# Substitutions in a nanobody designed against FliT

The target is the flagellar protein FliT from Sporomusaceae.

Target sequence: MDEAVRSGRQLWQDYLFLTREMGKCLARNDFDLFTELLGQRQRLQELIEAAGDQEFTRSAAGRQLFAAIQAENAAITRQLQLFLNRAKTAQAATRAYERFTATAVVGRQMDRQT

Starting nanobody (VHH), numbered sequentially along the chain: QVQLQESGGGLVQAGGSLRLSCAASGTTSDIFSTGWYRQAPGKEREFVATILSSGAIIYADSVKGRFTISRDNAKNTVYLQMNSLKPEDTAVYYCAVLQRGGGLSLYWGQGTQVTVSS

Folding the sequences together gives this model.
């Protein structure tokens, strides 16, 4: 009973710590460490779900900890969306360049006539 | 800062057992986690097991039920007991530590070879 409650609190505290460190990795473009920490956090989440500590999750300390996790996840999500938008823009520019150079009929006509 | 020394690797027949050790020295305070990773030739390094300072233990699915990670805090040493070894477990096994400081730092050992013959 008491051990299960302590395990749930500590597991969630570790989860929050990993989440904060993931955010720091992203801020400095350390994607290798970010990926490592994400893997550890995901496996920790499986342990948390198996433990099923509902008493901690309902407590004031649990609610405060969840709010902190949600804030950190939102920040990470915003940073990942920024990276995705940059990648999509780069892909779109690459595709436009490839299509433009393949379909530059005016240039091909001039080269053939000269 | 943290220095890691793996030991216990070697050649073993399929179905056999080995126990790896990862001894930490130097500045060993504020360790968040110690884990084991492995890399077979021509493959990417993969996660095997980790133990967090909280005592939480996490295994890769491929080793669950066969491998056991444990810690001796007095010796600053983490162990990996590998039972029912298979040829696909053949790899260089690395110990890695995540240490707290001004953030997390990841430190690697030099690795120990594990070879499982069929």
């Amino acid at each position: 009973m008491d051990e299960a409650v302590r395990s749930g609190r500590q597991l969630w505290q570790d989860y929050l710590f990993l989440t904060r460190e993931m955010g720091k990795c992203l801020a400095r473009n350390d994607f290798d460490l970010f990926t490592e920490l994400l893997g550890q956090r995901q496996r920790l989440q499986e342990l948390i779900e198996a433990a099923g500590d509902q008493e901690f999750t309902r407590s004031a300390a649990g609610r405060q900890l969840f709010a902190a996790i949600q804030a950190e996840n939102a920040a990470i999500t915003r940073q990942l969306q920024l990276f995705l938008n940059r990648a999509k823009t780069a892909q779109a520019a690459t595709r436009a360049y490839e299509r433009f150079t393949a379909t530059a009929v005016v240039g091909r006509q001039m080269d053939r006539q000269t | 800062q943290v220095q890691l020394q793996e030991s216990g690797g070697g050649l073993v027949q399929a179905g056999g057992s080995l126990r790896l050790s990862c001894a930490a020295s130097g500045t060993t305070s504020d360790i968040f986690s110690t884990g084991w990773y492995r890399q077979a030739p021509g493959k990417e390094r993969e996660f095997v097991a980790t133990i967090l300072s909280s005592g939480a233990i996490i295994y890769a699915d491929s080793v669950k039920g066969r491998f056991t990670i444990s810690r001796d805090n007095a010796k600053n040493t983490v162990y990996l007991q590998m039972n029912s070894l298979k040829p696909e477990d053949t790899a260089v096994y690395y110990c890695a530590v995540l240490q707290r400081g001004g953030g997390l730092s990841l430190y690697w050992g030099q690795g120990t070879q594990v070879t499982v013959s069929s």

All complexes described here are models, and the binding outcomes drawn from them are predictions rather than measurements.

## Round 1: L104F

Introduced into the starting design, L104F is a predicted setback for binding. In CDR3, Leu104 rests against target Phe17, Glu21 and Leu37, and its backbone hydrogen-bonds to Glu21. Phenylalanine keeps these neighbors and reaches target Leu33, but the hydrogen bond disappears, and binder Phe32 and Leu52 lose contact with target Asp14. A rigid ring may fit this site less well than a branched aliphatic chain. The starting design remains the current lead.

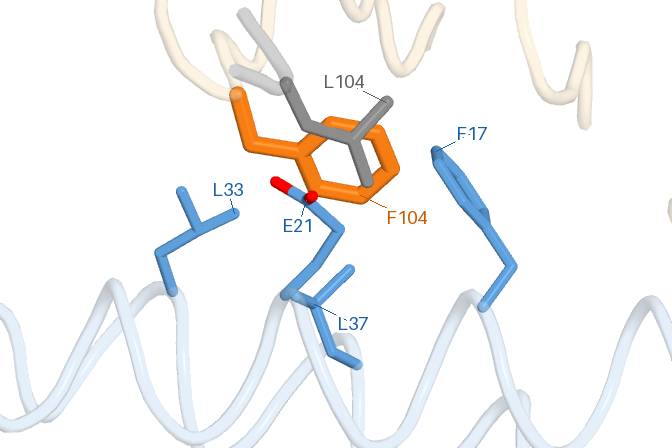
L104F beside target Phe17, Glu21, Leu33 and Leu37, with the old side chain gray, the new one orange and target residues blue. These views use one predicted model apiece and draw its polar contacts as dashes; some don't hold up in repeat predictions, and the text doesn't count them.

## Round 2: L52I

What L52I produces in the model is essentially unaltered binding. Leu52 in CDR2 lies against target Asp14, whereas isoleucine only grazes Asp14 and Leu44. Binder Phe32 also leaves Asp14, and binder Ile58 trades target Leu44 for Leu47. Leucine is a poor partner for a carboxylate, so its contact may be worth little. The substitution is not kept.

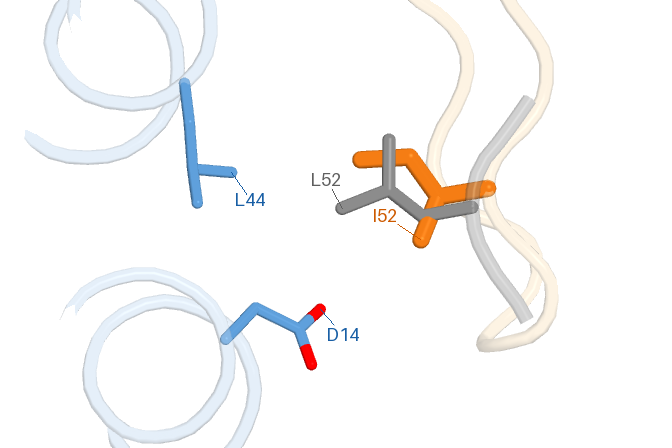
L52I with target Asp14 and Leu44.

## Round 3: L106W

According to the prediction, the L106W variant binds worse than the current lead. Both side chains at this CDR3 position meet target Leu33, so the larger indole finds no new partner. Meanwhile, binder Leu98 separates from target Leu37, and binder Ile58 from target Leu44. The added bulk probably disturbs hydrophobic packing, and Leu106 stays.

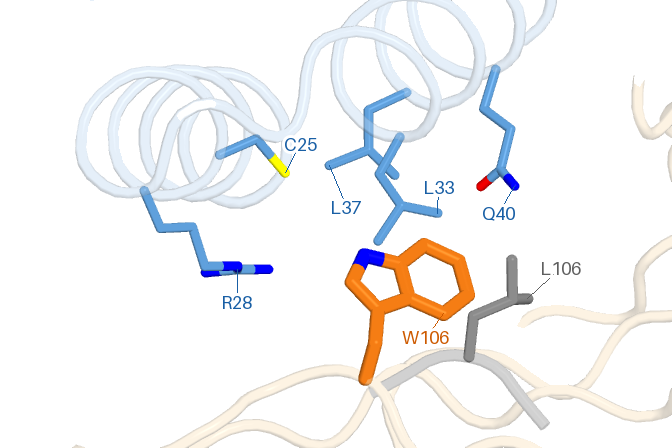
L106W among target Cys25, Arg28, Leu33, Leu37 and Gln40.

## Round 4: S54R/L104Y

S54R/L104Y is a computed loss for binding. Ser54 in CDR2 touches target Gln10 and hydrogen-bonds to Asp14; arginine gives up Gln10 and forms a salt bridge with Asp14. Tyr104 abandons the target's Phe17, Glu21 and Leu37 and merely brushes Arg28. The binder shifts, bringing its Leu52 onto target Leu44. Lost packing at position 104 is a plausible cause, although the pair is not separated. Neither substitution is kept.

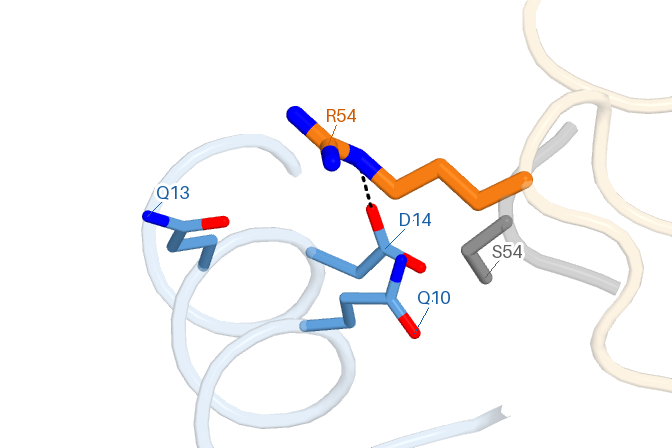
S54R near target Gln10, Gln13 and Asp14.

## Round 5: S54Y/A56S

S54Y/A56S leaves the nanobody about as good a binder in the model. Tyr54 preserves serine's interactions with target Gln10 and Asp14 and adds Arg6, while CDR2 position 56 remains peripheral. Binder Tyr37 gains a hydrogen bond to target Arg43, Arg100 a salt bridge to Asp14, and Leu98 a contact with Gln40. Binder Leu52 and Ile58, however, lose target Asp14 and Leu44, respectively. These changes may offset one another, and the current lead stands.

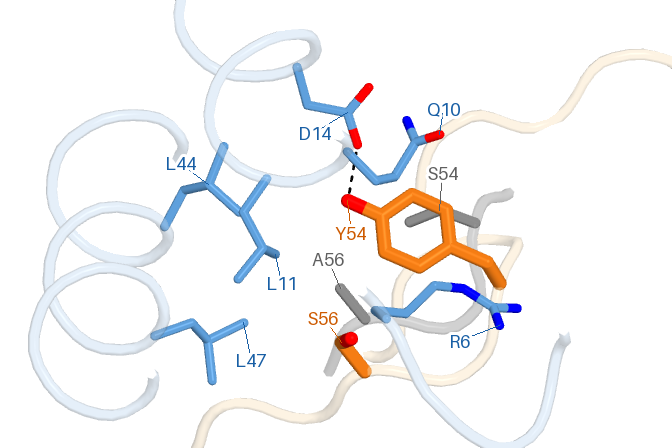
S54Y/A56S with target Arg6, Gln10, Leu11, Asp14 and Leu47.

## Round 6: I58Y/L106P

Introduced together, I58Y/L106P is a setback for predicted binding. Ile58 in CDR2 contacts target Arg43 and Leu44, while tyrosine here retains only Arg43. Pro106 still meets target Leu33, but the binder repositions: its Ser54 leaves Gln10 and Asp14, and its Leu98 replaces Leu104 against Phe17. Proline's constrained backbone may distort CDR3, though either substitution could contribute. The pair is dropped.

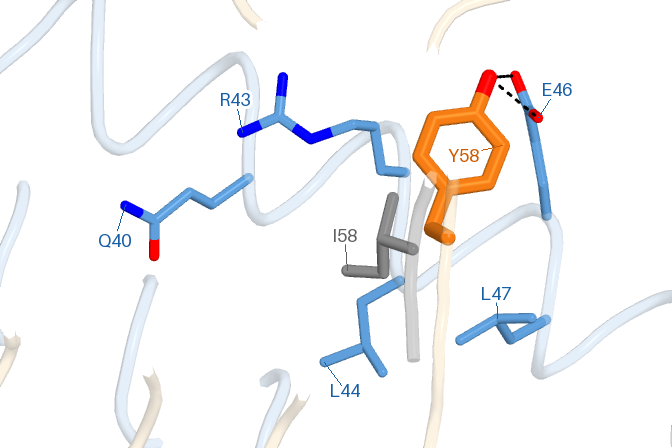
I58Y with target Gln40, Arg43, Leu44, Glu46 and Leu47.

## Round 7: L52Y/S54G

What L52Y/S54G produces is roughly unchanged binding in the calculation. Tyr52 leaves target Asp14 and hydrogen-bonds to Gln40, including its backbone. Gly54 gives up target Gln10 and Asp14 and lies just within reach of Arg6. Binder Leu98 and Leu106 pick up target Gln40 and Glu36, respectively, and Ile58 moves from Leu44 to Leu47. New interactions may compensate for those surrendered. The current lead is unchanged.

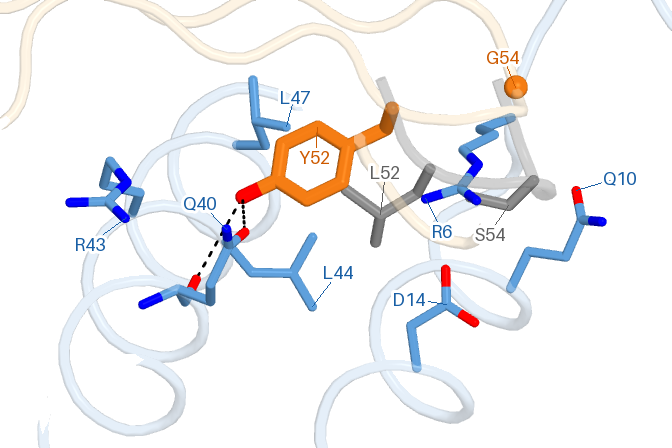
L52Y/S54G with target Arg6, Gln10, Asp14 and Gln40.

## Round 8: I58R/R100K

The I58R/R100K variant is predicted to bind worse than the current lead. Arg58 leaves target Leu44 for a salt bridge with Glu36, lying along Gly39 and Arg43. In CDR3, Lys100 contacts target Phe17 as arginine did. The binder moves: its Thr50 and Leu52 reach target Gln40, but its Phe47, Leu52 and Ser54 lose Arg43, Asp14 and Gln10, respectively. The new charge pair apparently does not offset the rearrangement, and both substitutions are discarded.

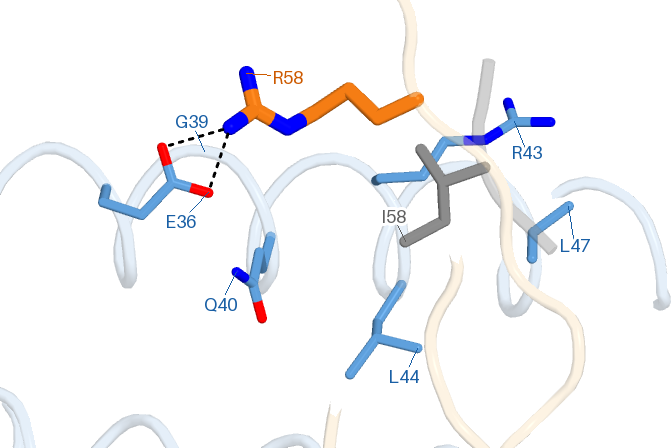
I58R with target Glu36, Gly39, Arg43 and Leu44.

## Round 9: S54K

S54K is binding-neutral in the model. Lysine replaces serine's Gln10 contact and Asp14 hydrogen bond with a salt bridge to target Asp14, and neighboring binder contacts reshuffle modestly. A flexible side chain pays for becoming ordered and shedding water, which may cancel the electrostatic benefit. Ser54 is retained.

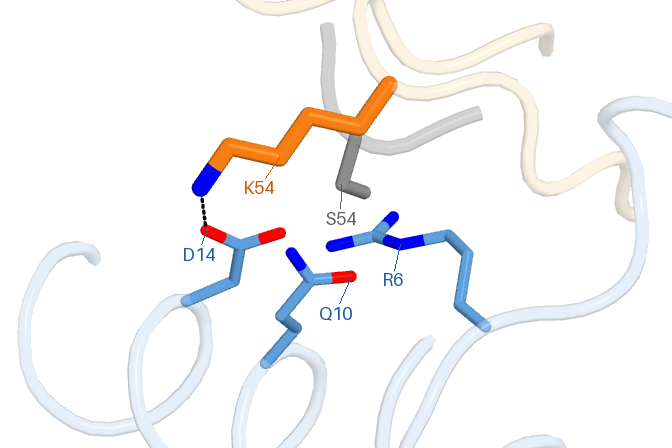
S54K near target Arg6, Gln10 and Asp14.

## Round 10: F32L/I58P

F32L/I58P leaves the nanobody a far weaker predicted binder, with no reliable placement on the target. In the current lead, Phe32 of CDR1 covers target Asp14, Phe17 and Leu18, and Ile58 meets Arg43 and Leu44. Leucine offers less surface than phenylalanine, and proline may disrupt the CDR2 strand, but neither effect is isolated. The variant is set aside.

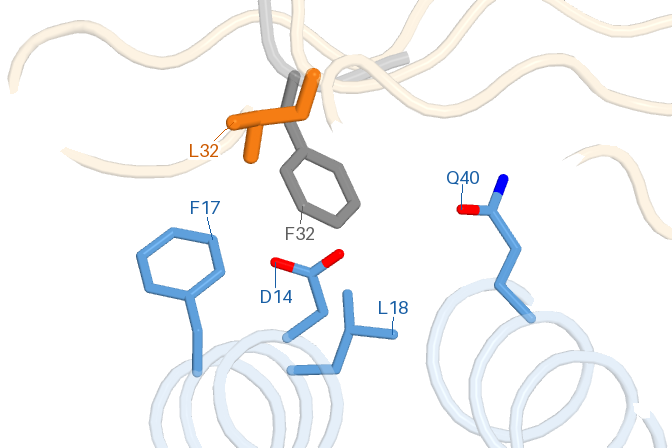
F32L with target Asp14, Phe17, Leu18 and Gln40.

## Round 11: T50I/I58Y

Introduced into this binder, T50I/I58Y is a predicted improvement for binding. Thr50 in CDR2 has no lasting target contact, whereas isoleucine settles against Gln40. Tyr58 keeps target Arg43, exchanges Leu44 for Leu47, and contacts and hydrogen-bonds to Glu46. Binder Leu106 gains target Glu36, although the hydrogen bonds from Ser54 and the Leu104 backbone are lost. Broader packing plausibly outweighs those losses, but the credit cannot be divided. This variant becomes the current lead.

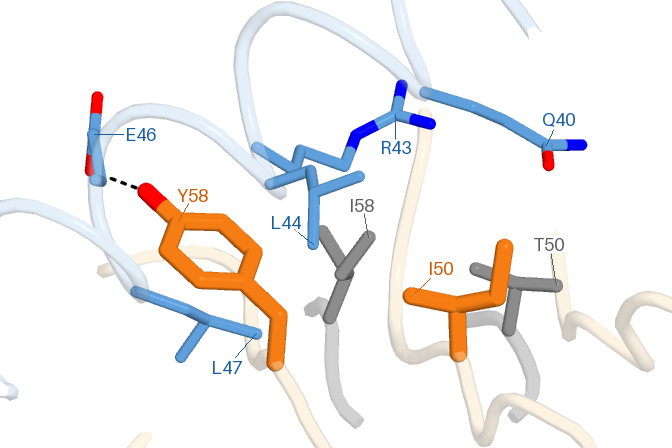
T50I/I58Y with target Gln40, Arg43, Glu46 and Leu47.

## Round 12: I57P

What I57P produces is weaker modeled binding. Isoleucine and proline at this CDR2 position both only skim target Leu47, so the contacts do not explain the result. Proline lacks a backbone amide hydrogen and may strain the strand carrying binder Tyr58. Ile57 stays.

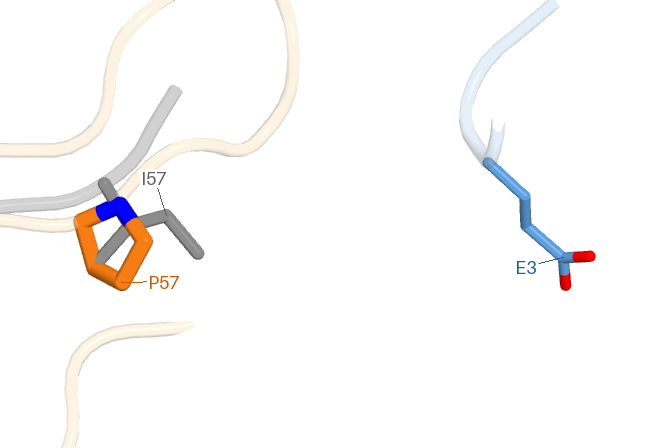
I57P with target Glu3.

## Round 13: F32W/L104D

According to the prediction, F32W/L104D binds far worse than the current lead, and no dependable complex emerges. Binder Phe32 and Leu104 both normally contact target Phe17. Tryptophan may crowd that patch, while aspartate would place a negative charge near target Glu21 and the nonpolar Leu37. Either could be responsible, and neither is kept.

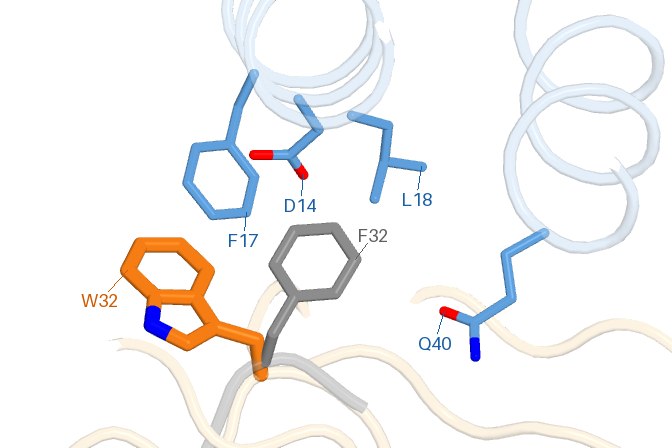
F32W, with the variant laid onto the earlier design's pose, beside target Asp14, Phe17, Leu18 and Gln40.

## Round 14: I50H/Y58D

I50H/Y58D is a predicted loss for binding. His50 keeps isoleucine's contact with target Gln40 and adds Arg43. Asp58 still touches target Arg43, but loses tyrosine's packing on Glu46 and Leu47 and its hydrogen bond, and brings a carboxylate close to Glu46. Charge repulsion is a likely contributor, though replacing the nonpolar Ile50 may also matter. The current lead stands.

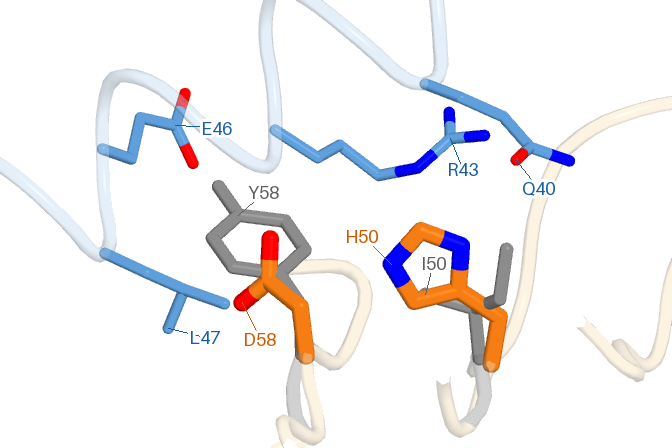
I50H/Y58D with target Gln40, Arg43, Glu46 and Leu47.

## Round 15: Q99R/L104I

Q99R/L104I leaves the nanobody a stronger binder in the model. Neither glutamine nor arginine at CDR3 position 99 engages the target consistently, and Ile104 meets target Phe17, Glu21 and Leu37 just as leucine does. The contacts therefore offer no explanation; a subtle change in fit or loop conformation is possible. Both substitutions enter the current lead.

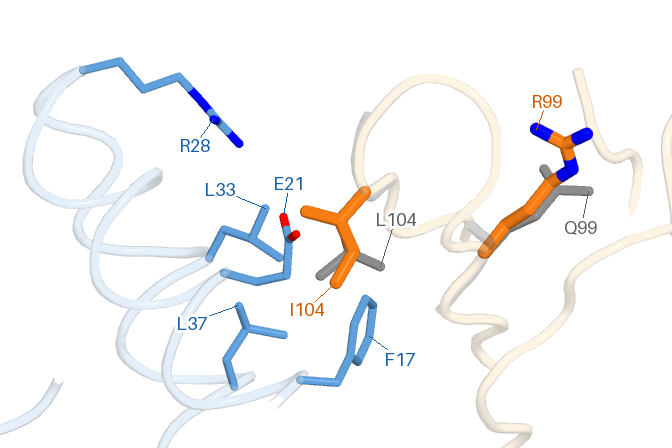
Q99R/L104I with target Phe17, Glu21, Arg28, Leu33 and Leu37.

## Round 16: L52W

Introduced alone, L52W is an improvement for computed binding. Where leucine touches target Asp14, tryptophan lies across Gln40, Arg43, Leu44 and Leu47 and hydrogen-bonds to Gln40. Binder Tyr37 loses its packing against target Glu36. The indole appears well suited to this helical surface, combining a broad nonpolar face with a hydrogen-bond donor. Trp52 joins the current lead.

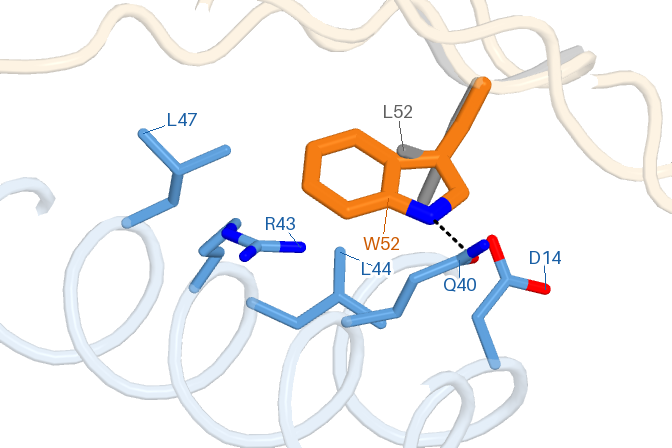
L52W with target Asp14, Gln40, Arg43, Leu44 and Leu47.

## Round 17: Y58A

What Y58A produces is about the same predicted binding. Alanine forfeits tyrosine's packing on target Arg43, Glu46 and Leu47 and the hydrogen bond to Glu46, keeping only a faint contact with Arg43. These interactions thus seem dispensable here, perhaps because binder Trp52 also covers Arg43 and Leu47. The current lead keeps Tyr58.

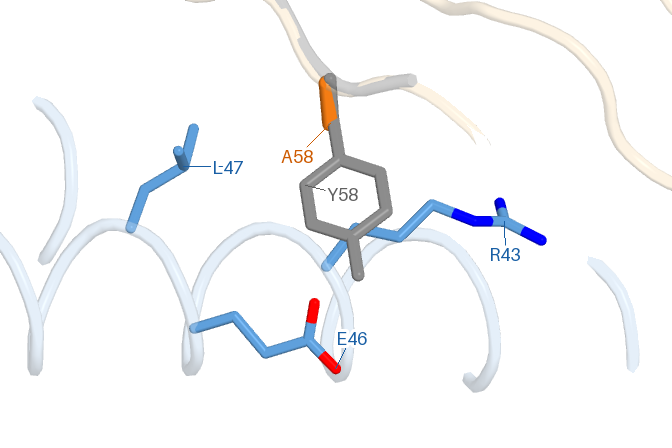
Y58A with target Arg43, Glu46 and Leu47.

## Final design

The best design overall, from round 16, carries T50I/L52W/I58Y/Q99R/L104I. It is predicted to bind far better than the starting nanobody, with a confidently modeled interface.

Final sequence: QVQLQESGGGLVQAGGSLRLSCAASGTTSDIFSTGWYRQAPGKEREFVAIIWSSGAIYYADSVKGRFTISRDNAKNTVYLQMNSLKPEDTAVYYCAVLRRGGGISLYWGQGTQVTVSS

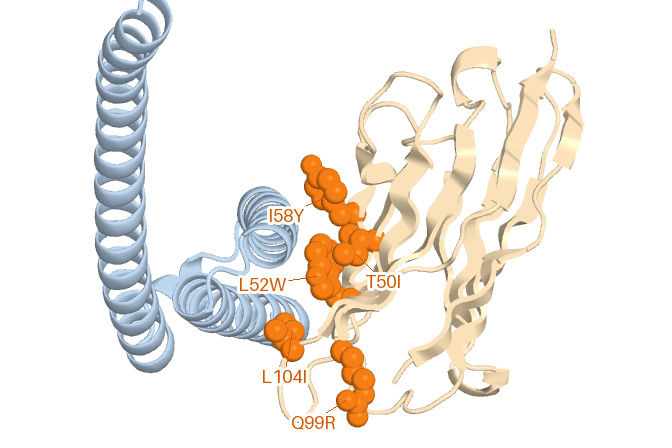
The final complex, with the target pale blue, the binder pale orange and side chains that differ from the start as orange spheres.

## What the target favors

The predictions favor broad packing across the target's helices, supported by hydrogen bonds. Around target Gln40, Arg43, Leu44 and Leu47, the clearest preference is for tryptophan at binder position 52, the only substitution to improve modeled binding by itself. Binder Ile50 and Ser33 also engage Gln40, while framework Phe47 rests on Arg43 and Tyr37 hydrogen-bonds to Glu36. Position 58 accepts tyrosine or, alongside Trp52, alanine; position 54 tolerates varied side chains.

Around target Phe17, Leu18, Leu33 and Leu37, the models favor retaining binder Phe32 and the branched aliphatic residues at 98, 104 and 106, with Arg100 against Phe17. Isoleucine at 104 is supported only in combination with Arg99.

The predictions disfavor aromatic rings at binder position 104, tryptophan at 106 and proline at 57. Replacing Phe32, proline at 58 or 106, and acidic residues near target Glu21 or Glu46 also warrant caution, although that evidence comes from paired substitutions. No variant that adds a salt bridge improves predicted binding.